A binder for this site on a TlpA disulfide reductase family protein from Rhodospirillales has a mixed surface to cover. Prolines and alanines offer small nonpolar patches with little scope for side-chain hydrogen bonds, and around them lie aromatic rings and charges of both signs. The problem was to fit a nanobody against the greasy parts while leaving the polar groups with partners or water.

The target sequence: MVSILTRLALGRFIHLSAFVAIAFWGATAGAAEPPKFAGISGDFSPIDPPEQIAAPKFQDKMGQPVGLDDFKGKVVVLNFWATWCPPCVAEMPALDQLQSDLGGKDFAVVAVSTDRQGIKKSAPFYRRAGIKNLSLYNDTRGSLQEAFQARSLPFTVVIDREGRLVGRIEGAAQWDSTAAKALIAHYLKGNAS

The starting nanobody: EVQLQASGGGLVQPGGSLRLSCAASGIVSSILFVSWYRQAPGKQREVVATILKTDFPLYQDSVEGRFTISRDMAKNTVYLQMNSLKPEDTAVYFCNARTRKNFLKAYWGQGTQVTVSS

Co-folded model of the target and the binder:
Amino acid sequence: MVSILTRLALGRFIHLSAFVAIAFWGATAGAAEPPKFAGISGDFSPIDPPEQIAAPKFQDKMGQPVGLDDFKGKVVVLNFWATWCPPCVAEMPALDQLQSDLGGKDFAVVAVSTDRQGIKKSAPFYRRAGIKNLSLYNDTRGSLQEAFQARSLPFTVVIDREGRLVGRIEGAAQWDSTAAKALIAHYLKGNAS
Amino acid sequence: EVQLQASGGGLVQPGGSLRLSCAASGIVSSILFVSWYRQAPGKQREVVATILKTDFPLYQDSVEGRFTISRDMAKNTVYLQMNSLKPEDTAVYFCNARTRKNFLKAYWGQGTQVTVSS
């Protein structure tokens, strides 16, 4: 019966040391990466460090110039789409819901139509598809699309509060999902969070 | 589940007309919209037209004014009326549908050949 007491003393001392080491390594490993977010054509691809983009202006529903600088202070989901693009059309209700759920002083979905005819194509689509929360933007010259190298549609980038590119995703995605909202929440906290 | 059957292809002279049909079966009430695509020899598949659940049509620029997409709700069938056909309209035509709950995945019909030649 003497062998049982010797094993108990060693086990308690080892547990205390392992707990301290695990806590230190766990905190270091998890701090920097955004949550995973998958779409139809691939995953959200983070850009770290964030990249400054000299983005040209695009147009609002009145045809007035709008710049990404107008959204500074917000995390932006910048989406390139067109009315002739079925996967774009398919995800628009999810983007509209994301804007309804998270839109405000800290976040915006900026859906930019690349239709060459601009508002003549995009505005009837918003009415007939029941898009209620997204503002109407157009890039009729394609210059904003080119600046982000959006070579296929739909194409979406995430812009941080400082106006920097933090990642991209090609193809349609479930933007109203818990995973999408977790991705946005990560960037809402910023680098100083 | 949605199943699609495309038909109505054929051989036609330049300037002629064809009407393609895309019959839907299964859980058709879940359909968000139906699209027609085409694939010419040696080219990638491209969208031609889309009809929303609200019957609103959307067209690729190259076919607008010549093609008309429409729907017969009673038959669960989407039509593509193709007028003023040109040799460059020669392709295999496919219909697809996207559903509300699984919009990231398209349901494809088999293709139907359209050939425009003299």

All structures here, and all verdicts on binding, came from computation rather than measurement. Residues are numbered sequentially along each chain, without an antibody numbering scheme.

At the start, the nanobody's Phe33, Ser35, Tyr37 and Val47 gathered around the target's Pro86. Its CDR2 loop lay along the target helix bearing Phe125 and Arg128, while CDR3 reached Pro87, Ala90 and the loop around Gln174. Each round changed the best design so far, called the template.

The first round, Thr54Val + Arg98Trp + Asn102Gly, was predicted to bind far more tightly. In CDR3, Arg98 had touched the target's Pro87, whereas tryptophan also covered Ala90 and Ala172. A broad ring plausibly suited that nonpolar patch better than a charged chain, though its share of the gain was not isolated. Val54 kept a hydrogen bond to the target's Arg128 through the backbone, and Gly102 grazed Gln174. The nanobody's Leu104 also took over contacts with Ala90 and Glu91 from its neighbor Phe103. This design became the template.

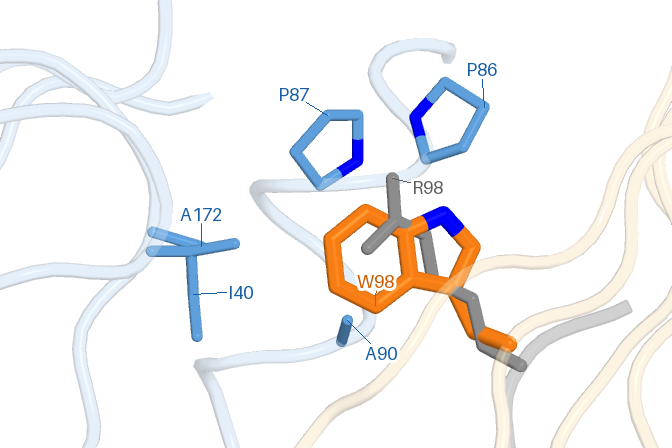
Arg98Trp beside target Ile40, Pro86, Pro87, Ala90 and Ala172, with the old side chain gray, the new one orange and target residues blue. Each close-up shows one of several predicted models, with close polar atoms joined by dashes; the description keeps to bonds found in a majority of the models.

With Ala106Glu, computed binding went up again, and the change was kept. Neither side chain at this CDR3 position made a steady contact with the target, so the contacts did not explain the gain.

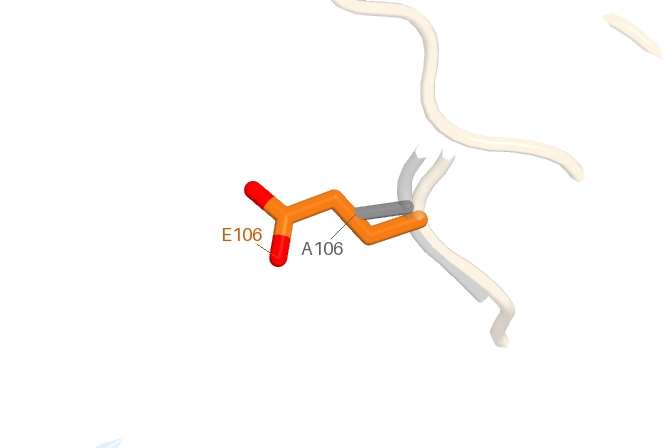
Ala106Glu, with no target residue near enough to be drawn.

Phe33Tyr came next, and predicted binding fell sharply. In CDR1, Phe33 had rested against the target's Pro86, Val89 and Ala90, but the tyrosine variant could not be placed reliably. The only addition was a hydroxyl, which may have lacked room or a hydrogen-bonding partner on this nonpolar surface.

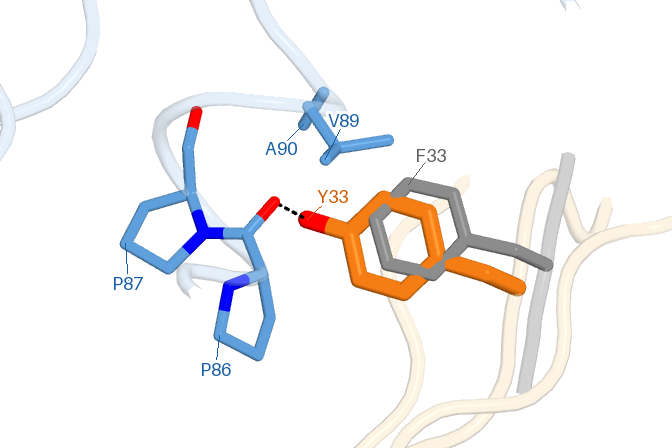
Phe33Tyr with target Pro86, Pro87, Val89 and Ala90.

Phe56Ile + Phe103Thr + Leu104Ile was predicted to bind much more weakly. In CDR2, Ile56 still reached the target's Arg128 but gave up Pro124, and in CDR3, Thr103 only brushed Gln174. Ile104 lost leucine's contacts with Ala90 and Glu91 and its backbone hydrogen bond to Gln174. Isoleucine branches closer to the backbone than leucine does, which may have spoiled the fit.

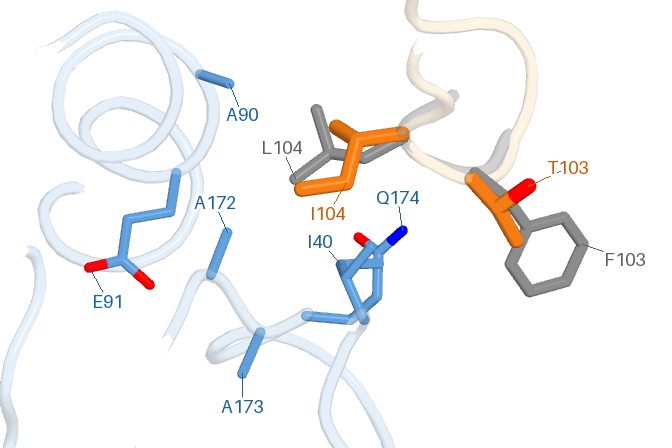
Leu104Ile and Phe103Thr with target Ile40, Ala90, Glu91 and Ala172 through Gln174.

Computed binding also dropped steeply for Asp55Trp + Leu58Asn + Trp98Val, which yielded no trustworthy complex. Valine probably could not span the target patch from Ile40 to Pro87 that Trp98 had covered. Asparagine replaced a CDR2 leucine lying against the target's Thr83 and Phe125, and tryptophan added bulk near Arg128. Any of these could have contributed.

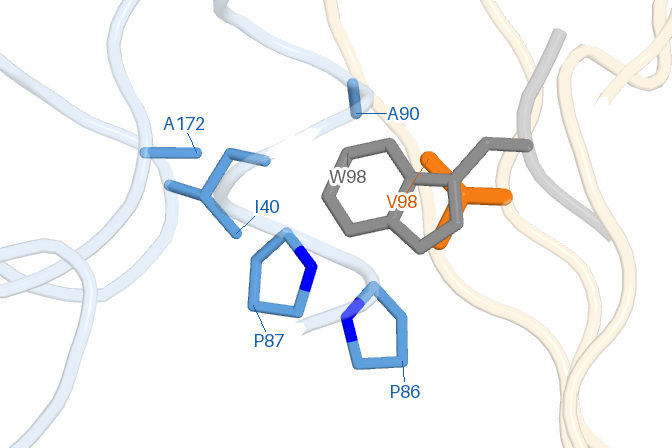
Trp98Val with target Ile40, Pro86, Pro87, Ala90 and Ala172.

The round with Phe33Trp + Thr50Leu + Leu58Phe gave far weaker predicted binding and an uncertain orientation. All three side chains grew, including two beside the target's Pro86, which Thr50 had only skimmed. Crowding was a reasonable suspicion, since extra nonpolar surface helps only where there is room for it.

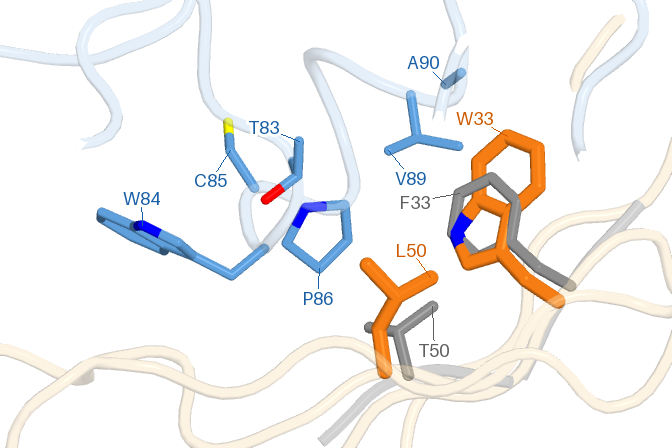
Phe33Trp and Thr50Leu with target Thr83 through Pro86, Val89 and Ala90.

Phe103Glu left computed binding about where it was, and the template stayed. The ring had leaned on the target's Gln174, while glutamate made only glancing contact. Tolerance of such a drastic swap suggested that this side chain contributed little in the current template.

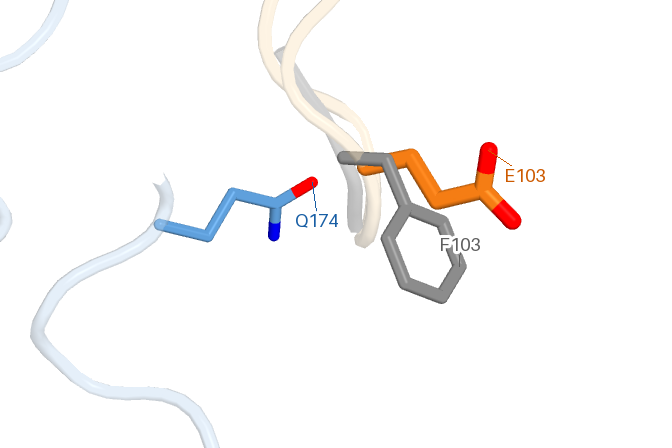
Phe103Glu beside target Gln174.

For Leu52Phe + Arg100Tyr + Leu104Asn, predicted binding was much weaker, with no dependable model of the complex. Tyrosine could not reproduce the salt bridge from Arg100 in CDR3 to the target's Asp176. Asparagine put an amide where Leu104 had met the target's Ile40 and Ala90, and Phe52 enlarged a CDR2 side chain already touching Phe125. The costs could not be separated.

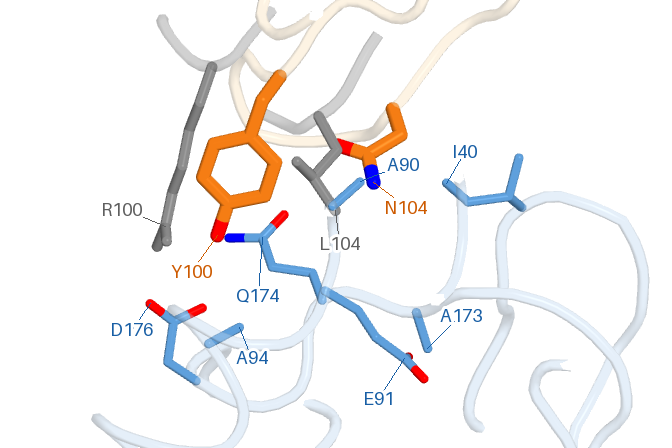
Leu104Asn and Arg100Tyr with target Ile40, Ala90, Glu91, Ala94, Ala173, Gln174 and Asp176.

Tyr59Gln + Phe103Tyr + Leu104Val sent computed binding a long way down. Position 59 in CDR2 had no steady contact before or after, and Tyr103 still met the target's Gln174. Val104 kept the backbone hydrogen bond to Gln174 but lost leucine's nonpolar contacts, perhaps for lack of reach. Farther away, the salt bridge between framework Glu64 and the target's Lys121 also disappeared.

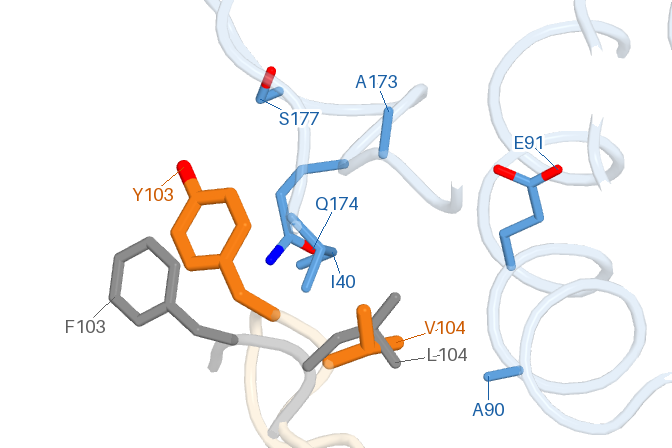
Leu104Val and Phe103Tyr with target Ile40, Ala90, Glu91, Ala173, Gln174 and Ser177.

Phe33Trp + Leu58Asp + Arg100Ile was likewise predicted to bind far more weakly, and its placement was unresolved. It combined a larger ring by the target's Pro86, a negative charge where leucine had met Phe125, and the removal of Asp176's salt-bridge partner. Each was a plausible liability.

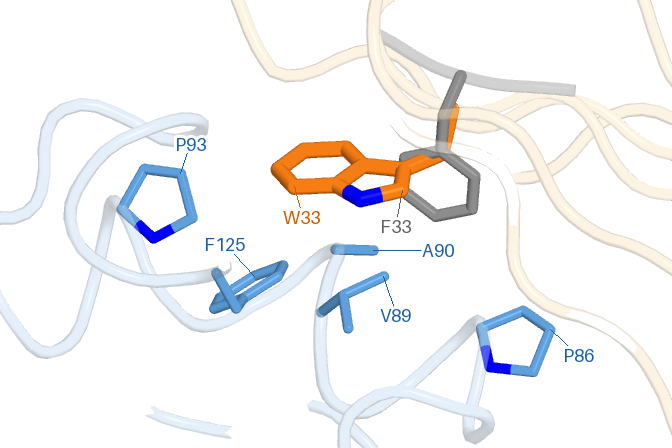
Phe33Trp with target Pro86, Val89, Ala90, Pro93 and Phe125.

Phe33Leu + Asp55Gly raised computed binding and became the new template. Leu33 preserved the contacts with the target's Pro86, Val89 and Ala90, so an aromatic ring was not required there. Gly55 gave up aspartate's faint contact with Arg128. The smaller leucine may have fitted more comfortably, or glycine may have eased the CDR2 turn, but no added contact explained the gain.

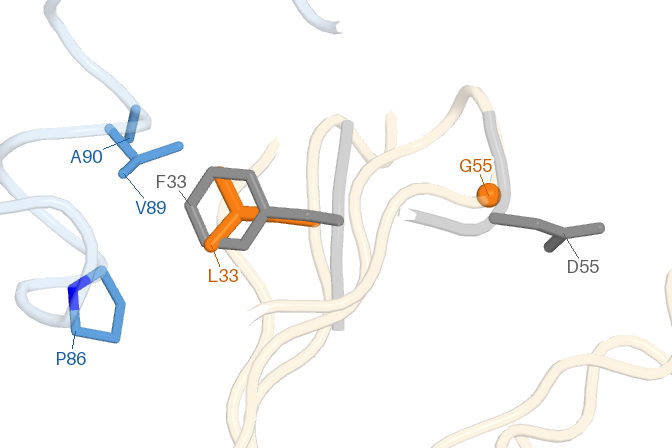
Phe33Leu and Asp55Gly with target Pro86, Val89 and Ala90.

After Ser35Glu + Leu52Arg, predicted binding plunged and no convincing arrangement emerged. Ser35 in CDR1 had sat against the target's Pro86, and Leu52 against Phe125. Both replacements were longer and charged, and burying them on nonpolar rings would probably have meant shedding water with little in return.

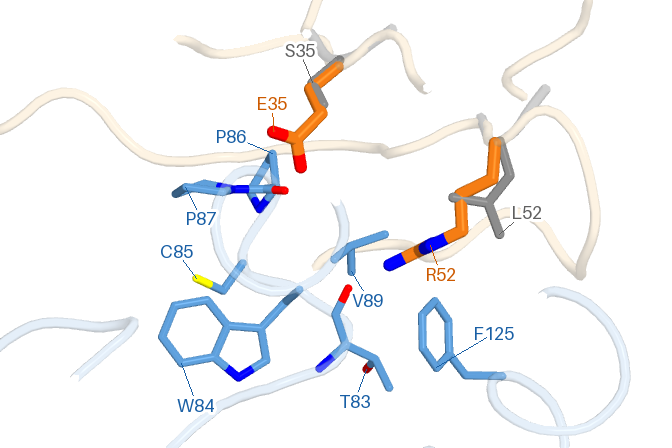
Leu52Arg and Ser35Glu, overlaid on the earlier design's pose, with target Thr83 through Pro87, Val89 and Phe125.

Leu33Phe + Phe56Leu + Trp98Arg was predicted to bind much more weakly, again without a reliable structure. Two of the changes restored starting residues, one of them removing the tryptophan that by now touched the target's Ile40, Pro86, Pro87, Ala90 and Ala172. The remaining change took away the ring lying against Pro124 and Arg128. Lost nonpolar coverage seemed a likely cause.

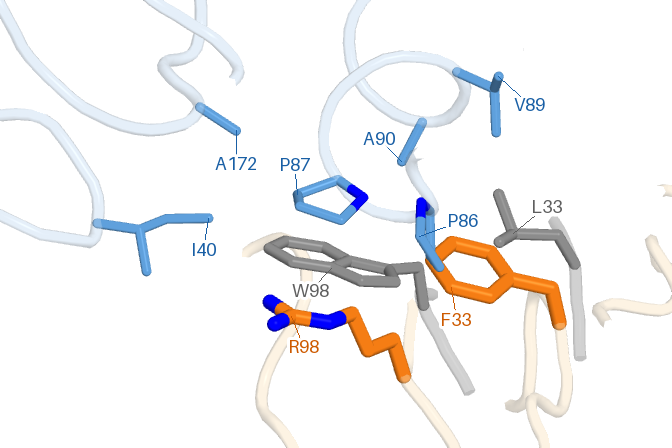
Leu33Phe and Trp98Arg with target Ile40, Pro86, Pro87, Val89, Ala90 and Ala172.

Phe56Tyr made no clear difference to computed binding and was not adopted. Tyrosine retained the contacts with the target's Pro124 and Arg128, although the nanobody's Gly102 lost a backbone hydrogen bond to Gln174. Here, unlike at position 33, a hydroxyl was tolerated, perhaps because it could face water.

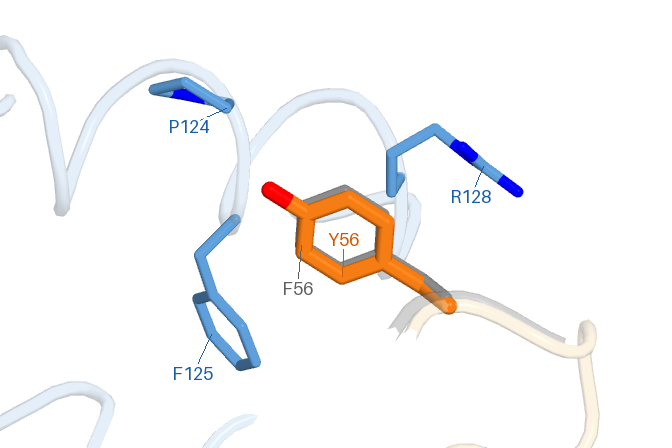
Phe56Tyr with target Pro124, Phe125 and Arg128.

With Leu32Val + Phe56Ile, computed binding went down. Val32 in CDR1 lost a marginal contact with the target's Ala90, and the nanobody's Leu58 slipped off Thr83. As before, Ile56 kept Arg128 but missed Pro124, suggesting that a flat ring spanned the pair better.

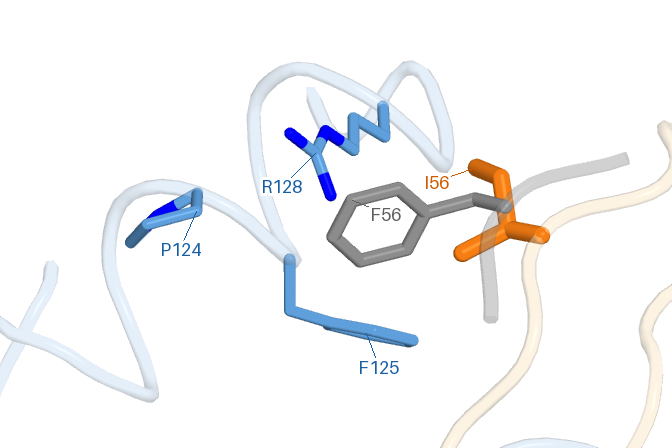
Phe56Ile with target Pro124, Phe125 and Arg128.

Phe56Ser + Leu58Trp was predicted to bind more weakly too. Serine left the target's Pro124 and scarcely reached Arg128. Trp58 met the target's Trp84 in place of Thr83, while the nanobody's Arg100 gained Ala94 and Leu33 lost Val89. The new contacts apparently did not repay the losses.

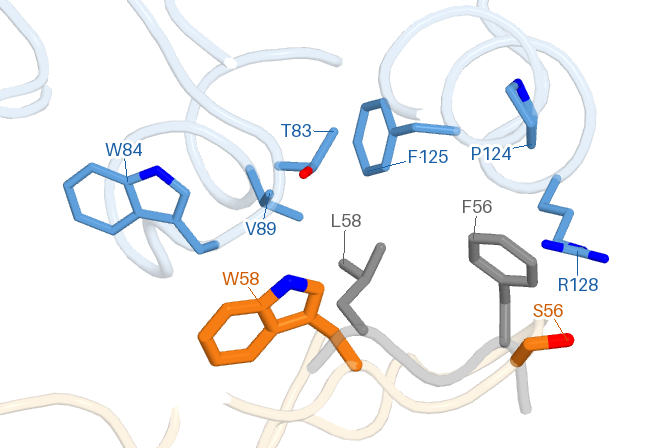
Phe56Ser and Leu58Trp with target Thr83, Trp84, Val89, Pro124, Phe125 and Arg128.

The best design overall carried Phe33Leu + Thr54Val + Asp55Gly + Arg98Trp + Asn102Gly + Ala106Glu. It was predicted to bind far more tightly than the start, with a confidently modelled interface.

Its sequence: EVQLQASGGGLVQPGGSLRLSCAASGIVSSILLVSWYRQAPGKQREVVATILKVGFPLYQDSVEGRFTISRDMAKNTVYLQMNSLKPEDTAVYFCNAWTRKGFLKEYWGQGTQVTVSS

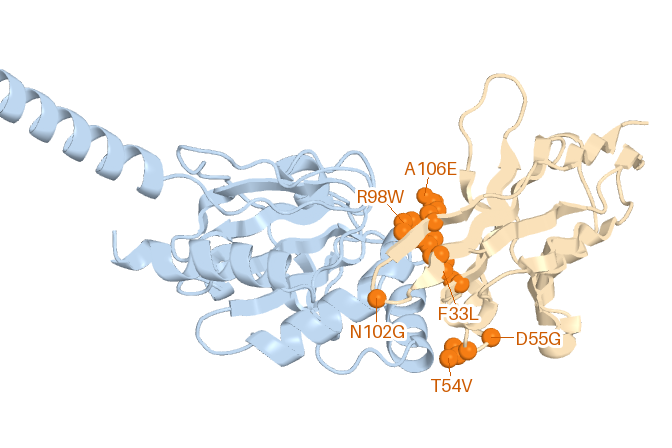
The final complex, with the target pale blue, the nanobody pale orange and side chains that differ from the start as orange spheres.

For this target, the predictions favored closely fitted nonpolar side chains: leucine at nanobody position 33 against Pro86, Val89 and Ala90, tryptophan at 98 across the neighboring patch, and leucine at 104 against Ile40 and Ala90. The favored designs kept a small Ser35, leucines at 52 and 58, and a ring at 56 spanning the target's Pro124 and Arg128, where phenylalanine and tyrosine served about equally. Around these lay salt bridges from the nanobody's Glu64 to Lys121 and Arg100 to Asp176, plus backbone hydrogen bonds to Gln174. Glutamate was favored at 106 for reasons unknown, and tolerated at 103.

The predictions argued against anything larger than phenylalanine at 33, charges at 35, 52 or 58, and replacing Trp98, Leu104 or the ring at 56. Most of those warnings came from combined changes, so they applied more firmly to the combinations than to any single residue.